Minibinder design against a Kordiimonadales Lrp/AsnC family regulator

The target was an Lrp/AsnC family transcriptional regulator from Kordiimonadales.

Target sequence: MISLDQKDKDILDLIIEDSKLSHQQIAEKINSSQASVWRRIKALEDMEVITGYGAKVNHEKLGFEMVAFAMITLNRHSRDTVGKFETAMQMSKAVLECHSITGQADYILKIQAHTIRQYEFFLNDELFRTPGVEHVQTSISLRPVKS

Starting binder sequence: MEVKYVDDVEEYVEVLEILIAEAKIARENGEPMDITIYYKKREDGIDRLIRVRSGDRVTEYIVRQ

All structures and changes in binding described here were computed, and none was checked by experiment.

The first mutant swapped Thr36Asn and Tyr39Thr in the binder's second strand. Its predicted affinity seemed about the same as that of the parent, the best design so far. Asn36 only grazed target Gln137. Thr39 lost the tyrosine's hydrogen bond to target Glu120 and its contacts with Tyr119 and Leu123, but still touched Phe128. Its backbone stayed bonded to target Val136, which may explain the tolerance. Neither swap was kept.

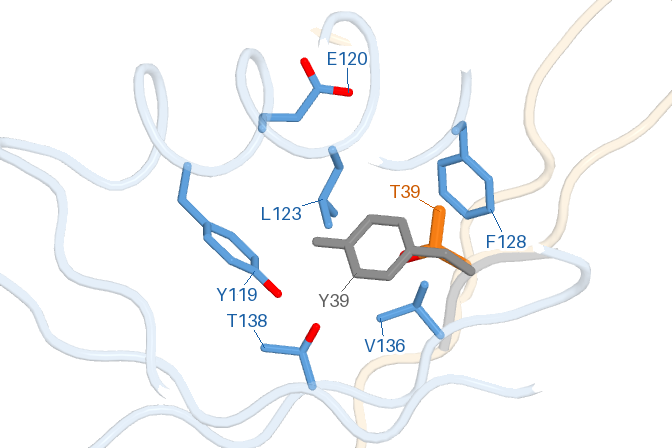
Tyr39Thr near target Tyr119, Glu120, Leu123, Phe128 and Val136, with the old side chain gray, the new one orange and the target blue. Only one of the repeated predictions is pictured each time, with dashes for its possible hydrogen bonds; the text counts only contacts that most of the models share.

Val13Ile in the first helix and Ile37Leu in the second strand were logged next, and predicted affinity improved. Ile13 kept valine's contacts with target Ile116 and Arg117 and also reached Glu120. Leu37, like isoleucine, lay against target Thr138 and Ile140 and made a backbone hydrogen bond to Thr138. Either the longer reach or the different branching could have improved the fit. This mutant became the parent.

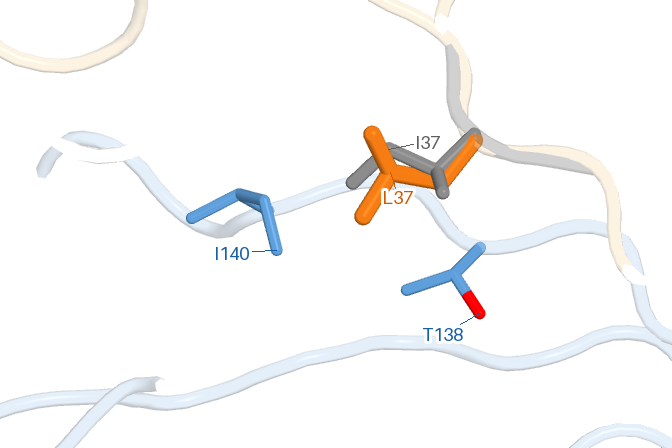
Ile37Leu beside target Thr138 and Ile140.

Glu10Leu with Tyr12Arg, both in the first helix, amounted to a neutral change in modelled binding. Leu10 gave up the salt bridge to target Arg117, while Arg12 turned a packing contact with target Glu120 into a salt bridge. One charge pair may have compensated for the other. The parent stayed.

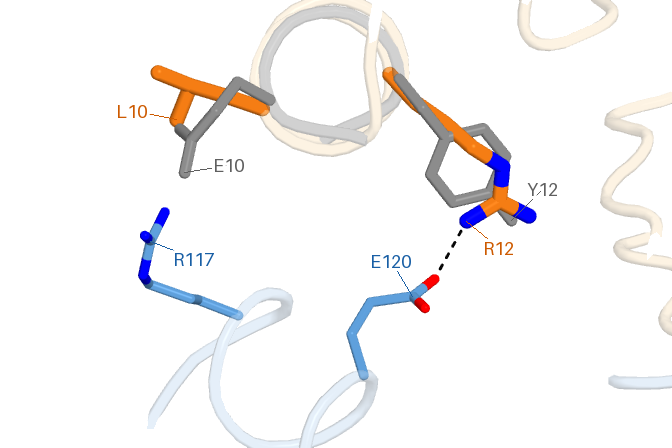
Tyr12Arg and Glu10Leu with target Arg117 and Glu120.

In a word, the prediction for Ile13Asn with Glu17Met was neutral. Both new helix residues touched target Ile116, but the polar Asn13 no longer reached Arg117 or Glu120. Binder Tyr39 also lost its hydrogen bond to target Glu120. New contacts from binder Val9 and Ala23 may have offset these losses. The swaps were dropped.

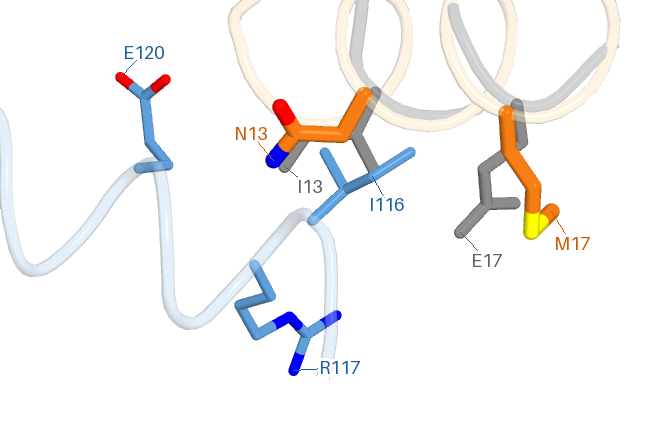
Ile13Asn and Glu17Met with target Ile116, Arg117 and Glu120.

The Leu16Thr and Ile20Leu mutant appeared to match the parent in predicted affinity. The smaller Thr16 still met target Ile116, while Leu20 left that residue and kept only Ile140. This helix face apparently tolerated modest changes in shape. Neither swap was retained.

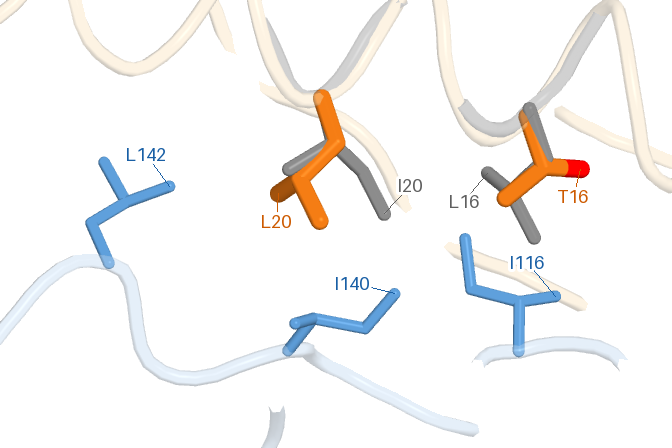
Ile20Leu and Leu16Thr facing target Ile116, Ile140 and Leu142.

With Glu17Tyr in the helix and Arg48His in the third strand, computed affinity was maintained. Tyr17 added a hydrogen bond to the backbone of target Ile116. The shorter His48 replaced the salt bridge to target Glu120 with a hydrogen bond and lost the bond to Asn124. Gains and losses may have balanced, and the parent was unchanged.

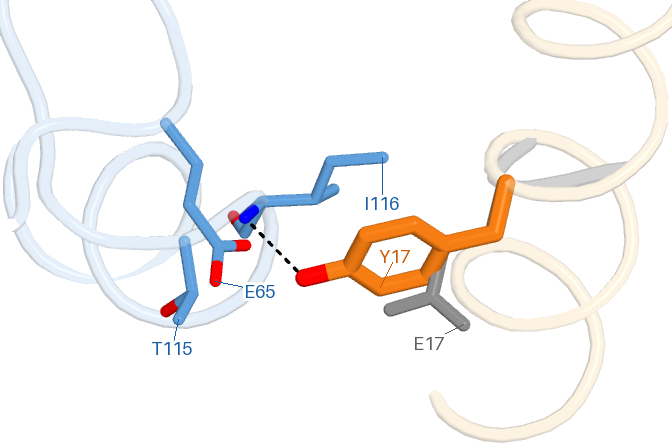
Glu17Tyr near target Glu65, Thr115 and Ile116.

The predicted result for Glu10Lys with Arg27Lys was no real change. Reversing the charge at helix position 10 removed the salt bridge to target Arg117, and Lys27 rested against target Leu142 as arginine had. The salt bridge therefore seemed dispensable. The mutant was set aside.

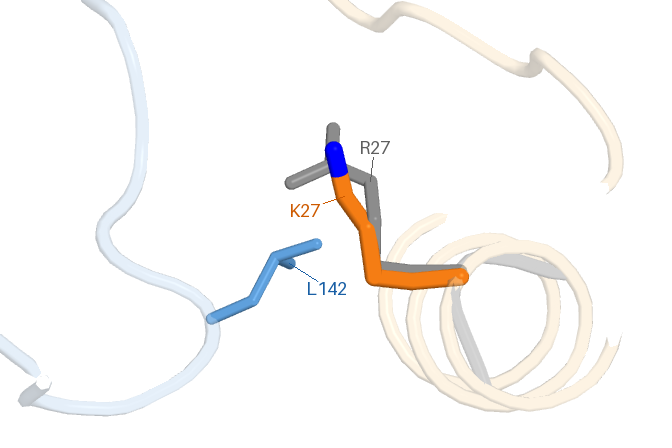
Arg27Lys beside target Leu142.

Tyr12Phe with Ile20Leu was, in short, neutral for predicted binding. Without the hydroxyl, Phe12 only brushed target Glu120. Leu20 touched both Ile116 and Ile140 of the target, and binder Leu16 also reached Ile140. The hydrophobic cover was largely preserved, and the parent remained in place.

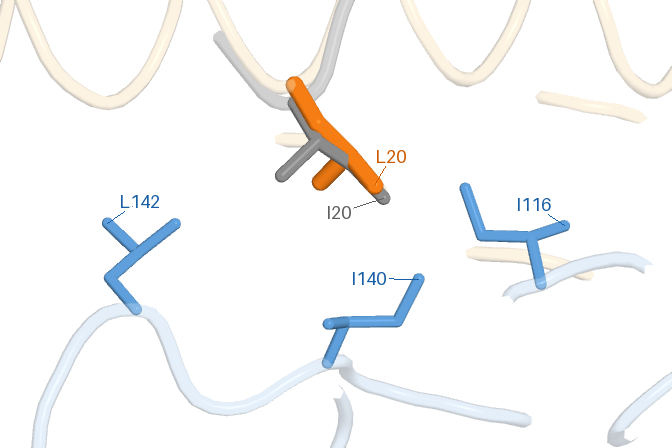
Ile20Leu among target Ile116, Ile140 and Leu142.

The mutant carrying Leu16Ile in the helix and Ile35Val in the second strand seemed to have higher predicted affinity than the parent. Ile16 touched target Ile116 as leucine had, position 35 made no lasting target contact in either form, and binder Ile20 lost its contact with Ile116. These contacts did not explain the gain, though packing within the binder may have changed. This became the new parent.

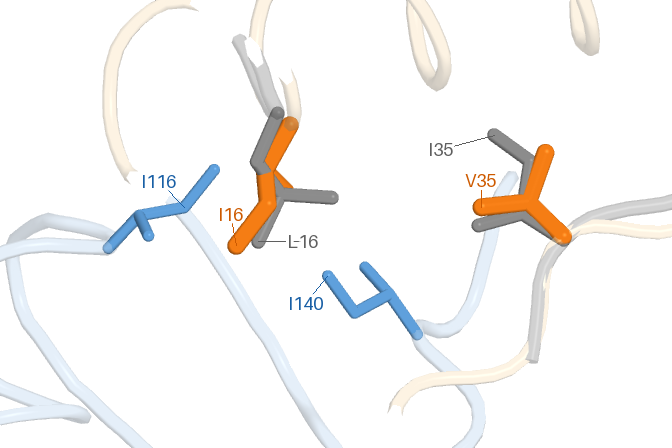
Leu16Ile and Ile35Val with target Ile116 and Ile140.

Tyr39Trp was logged together with Arg48His, and predicted affinity worsened sharply. Trp39 kept the hydrogen bond to target Glu120 and reached Tyr119 and Thr138, but no longer packed against Val136. His48 lost the Glu120 salt bridge and the Asn124 bond, and binder Ile46 also left target Asn124. Since His48 had been tolerated alongside Tyr17, the bulky indole or the combination was the likelier cause. Both were discarded.

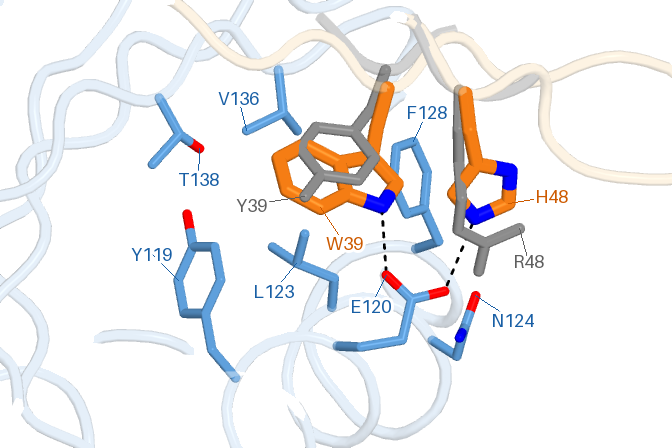
Tyr39Trp and Arg48His with target Tyr119, Glu120, Leu123, Asn124, Phe128, Val136 and Thr138.

Tyr12Phe with Ile20Leu, now on the newer parent, came out as a neutral change in the prediction. Phe12 lay against target Glu120 and Leu20 against target Ile140, just as their predecessors had. The tyrosine hydroxyl and the branching at 20 seemed to matter little. The parent was kept.

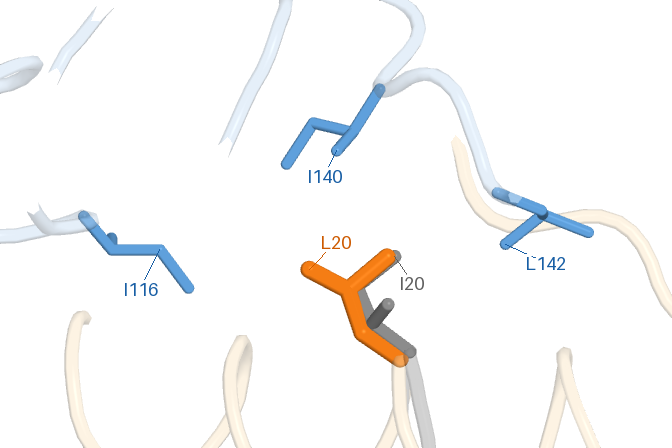
Ile20Leu near target Ile116, Ile140 and Leu142.

Put in one word, the predicted binding of Ile16Trp with Tyr39His was worse. Trp16 spread from target Ile116 to Tyr119 and Ile140, while binder Ile13 lost contact with Ile116. His39 kept the hydrogen bond to target Glu120 but lost side-chain packing with Val136. Because the smaller Thr39 had been tolerated, crowding by Trp16 was plausible, though unproven. Neither was carried forward.

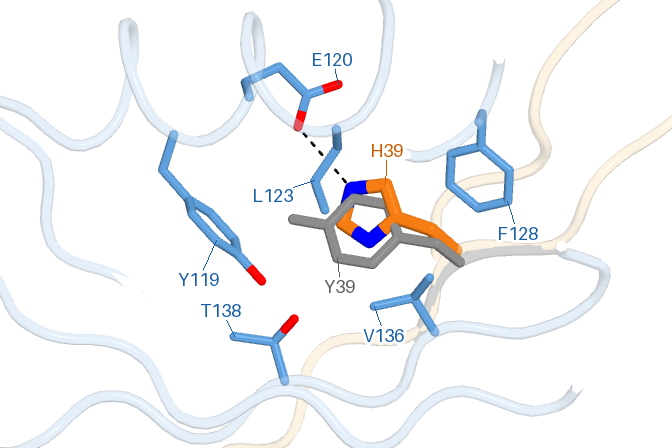
Tyr39His near target Glu120, Leu123, Phe128 and Val136.

The Leu37Asn and Tyr39Leu mutant appeared far lower in predicted affinity than the parent. Both backbone pairings with the target strand survived, but Asn37 no longer packed against target Thr138 or Ile140. Leu39 kept the hydrophobic contacts and lost the hydrogen bond to target Glu120. Thr39 had also lacked that bond, so suspicion fell mainly on the polar residue at 37. The swaps were rejected.

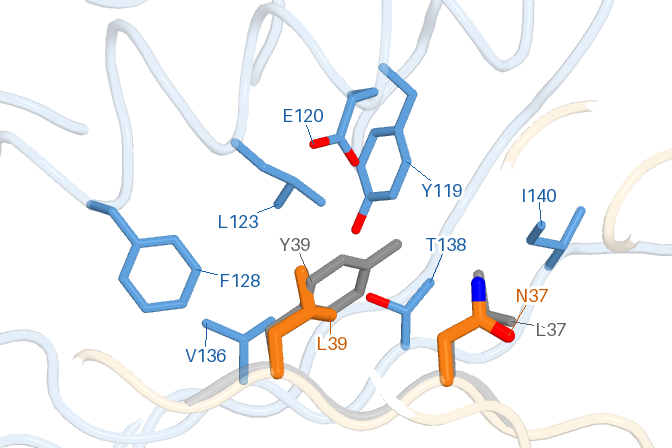
Tyr39Leu and Leu37Asn with target Glu120, Leu123, Phe128, Val136, Thr138 and Ile140.

For Tyr39Arg with Ile46Glu, the logged prediction was weaker binding. Arg39 formed a salt bridge with target Glu120 and a hydrogen bond to Asn124, while binder Arg48 lost its own bond to Asn124. Glu46, in the third strand, hardly reached target Asn124 and Phe128, which isoleucine had covered. Placing charges beside the nonpolar Leu123 and Phe128 may have cost more than the new bonds returned. The parent stayed.

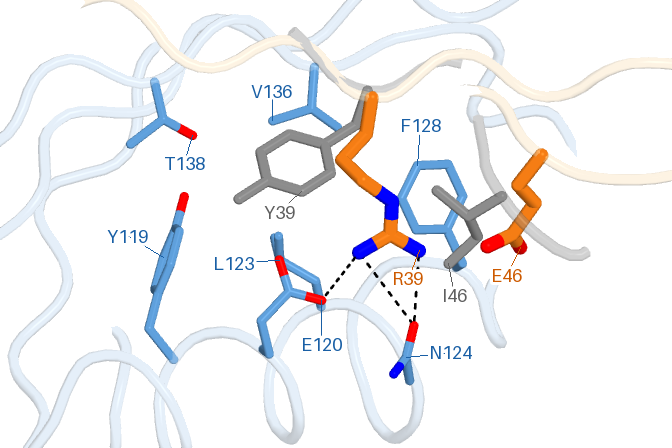
Tyr39Arg and Ile46Glu with target Glu120, Leu123, Asn124 and Phe128.

Leu37Ile with Lys41Tyr was a predicted setback. Restoring the original isoleucine kept the backbone bond to target Thr138 but left only Ile140 in side-chain contact. Tyr41, further along the strand, retained lysine's contacts with target Phe128 and Glu134, though it removed a positive charge near that glutamate. Either swap could have been responsible, and neither was kept.

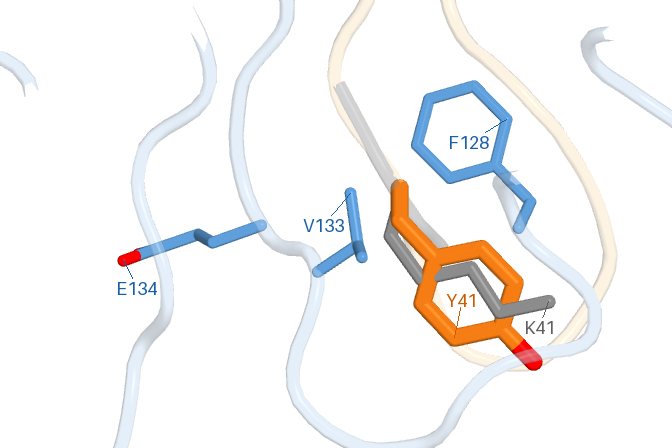
Lys41Tyr near target Phe128, Val133 and Glu134.

The one-word prediction for Leu37Ser with Lys40Glu was worse. The small, polar Ser37 kept its backbone bond but left target Thr138 and Ile140 without leucine's cover. Glu40 gained a hydrogen bond to target His135 but brought a negative charge close to Glu134. Lost packing and repulsion could both have contributed. The mutant was dropped.

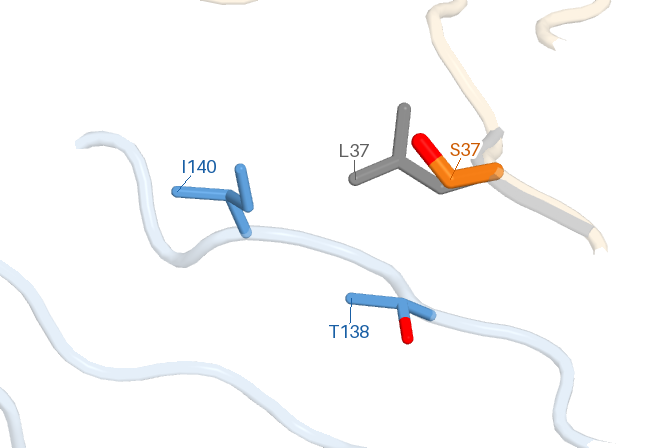
Leu37Ser beside target Thr138 and Ile140.

The Ile13Met and Leu37Trp mutant seemed to fall far below the parent in predicted affinity. Met13 kept the contacts with target Ile116, Arg117 and Glu120, and Trp37 those with Thr138 and Ile140, so the contacts alone did not explain the loss. Position 13 had accepted even asparagine, which suggested that tryptophan was too large at 37. Neither swap was adopted.

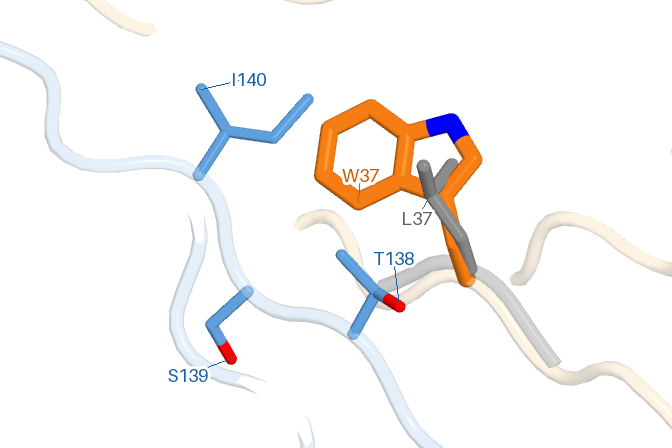
Leu37Trp with target Thr138, Ser139 and Ile140.

The best design overall carried Val13Ile, Leu16Ile, Ile35Val and Ile37Leu. It was predicted to bind better than the starting design, and its interface was modelled with confidence.

Final binder sequence: MEVKYVDDVEEYIEVIEILIAEAKIARENGEPMDVTLYYKKREDGIDRLIRVRSGDRVTEYIVRQ

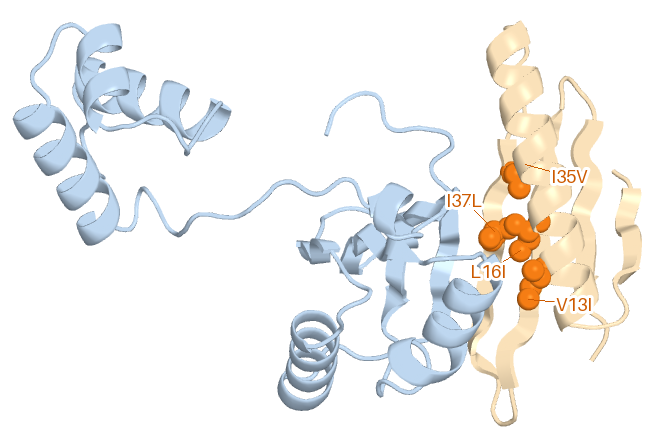
The final complex, with the target pale blue, the binder pale orange and the side chains changed from the start as orange spheres.

The predictions favored a binder strand paired with the target's, through backbone hydrogen bonds from binder positions 37, 39 and 41 to target Thr138, Val136 and Glu134. Position 37 looked the most selective, with leucine preferred against target Thr138 and Ile140. Mutants with polar residues or tryptophan there all fared worse, although each carried a second swap. Tyrosine suited position 39 by covering target Leu123, Phe128 and Val136 while bonding to Glu120, but the tolerance of threonine suggested it was not essential.

Along the binder helix, the predictions favored medium-sized aliphatic side chains at 13, 16 and 20, facing target Ile116 and Ile140. Positions 10, 12, 17 and 27 were permissive. The best design also retained Ile46 against target Phe128, Arg48 paired with target Glu120, and lysines at 40 and 41. The models argued against tryptophan at 16, 37 or 39, against charges at 39 and 46 together, and against an acidic residue near target Glu134. Neither predicted gain came with a new salt bridge or hydrogen bond, and both came from small exchanges among aliphatic residues.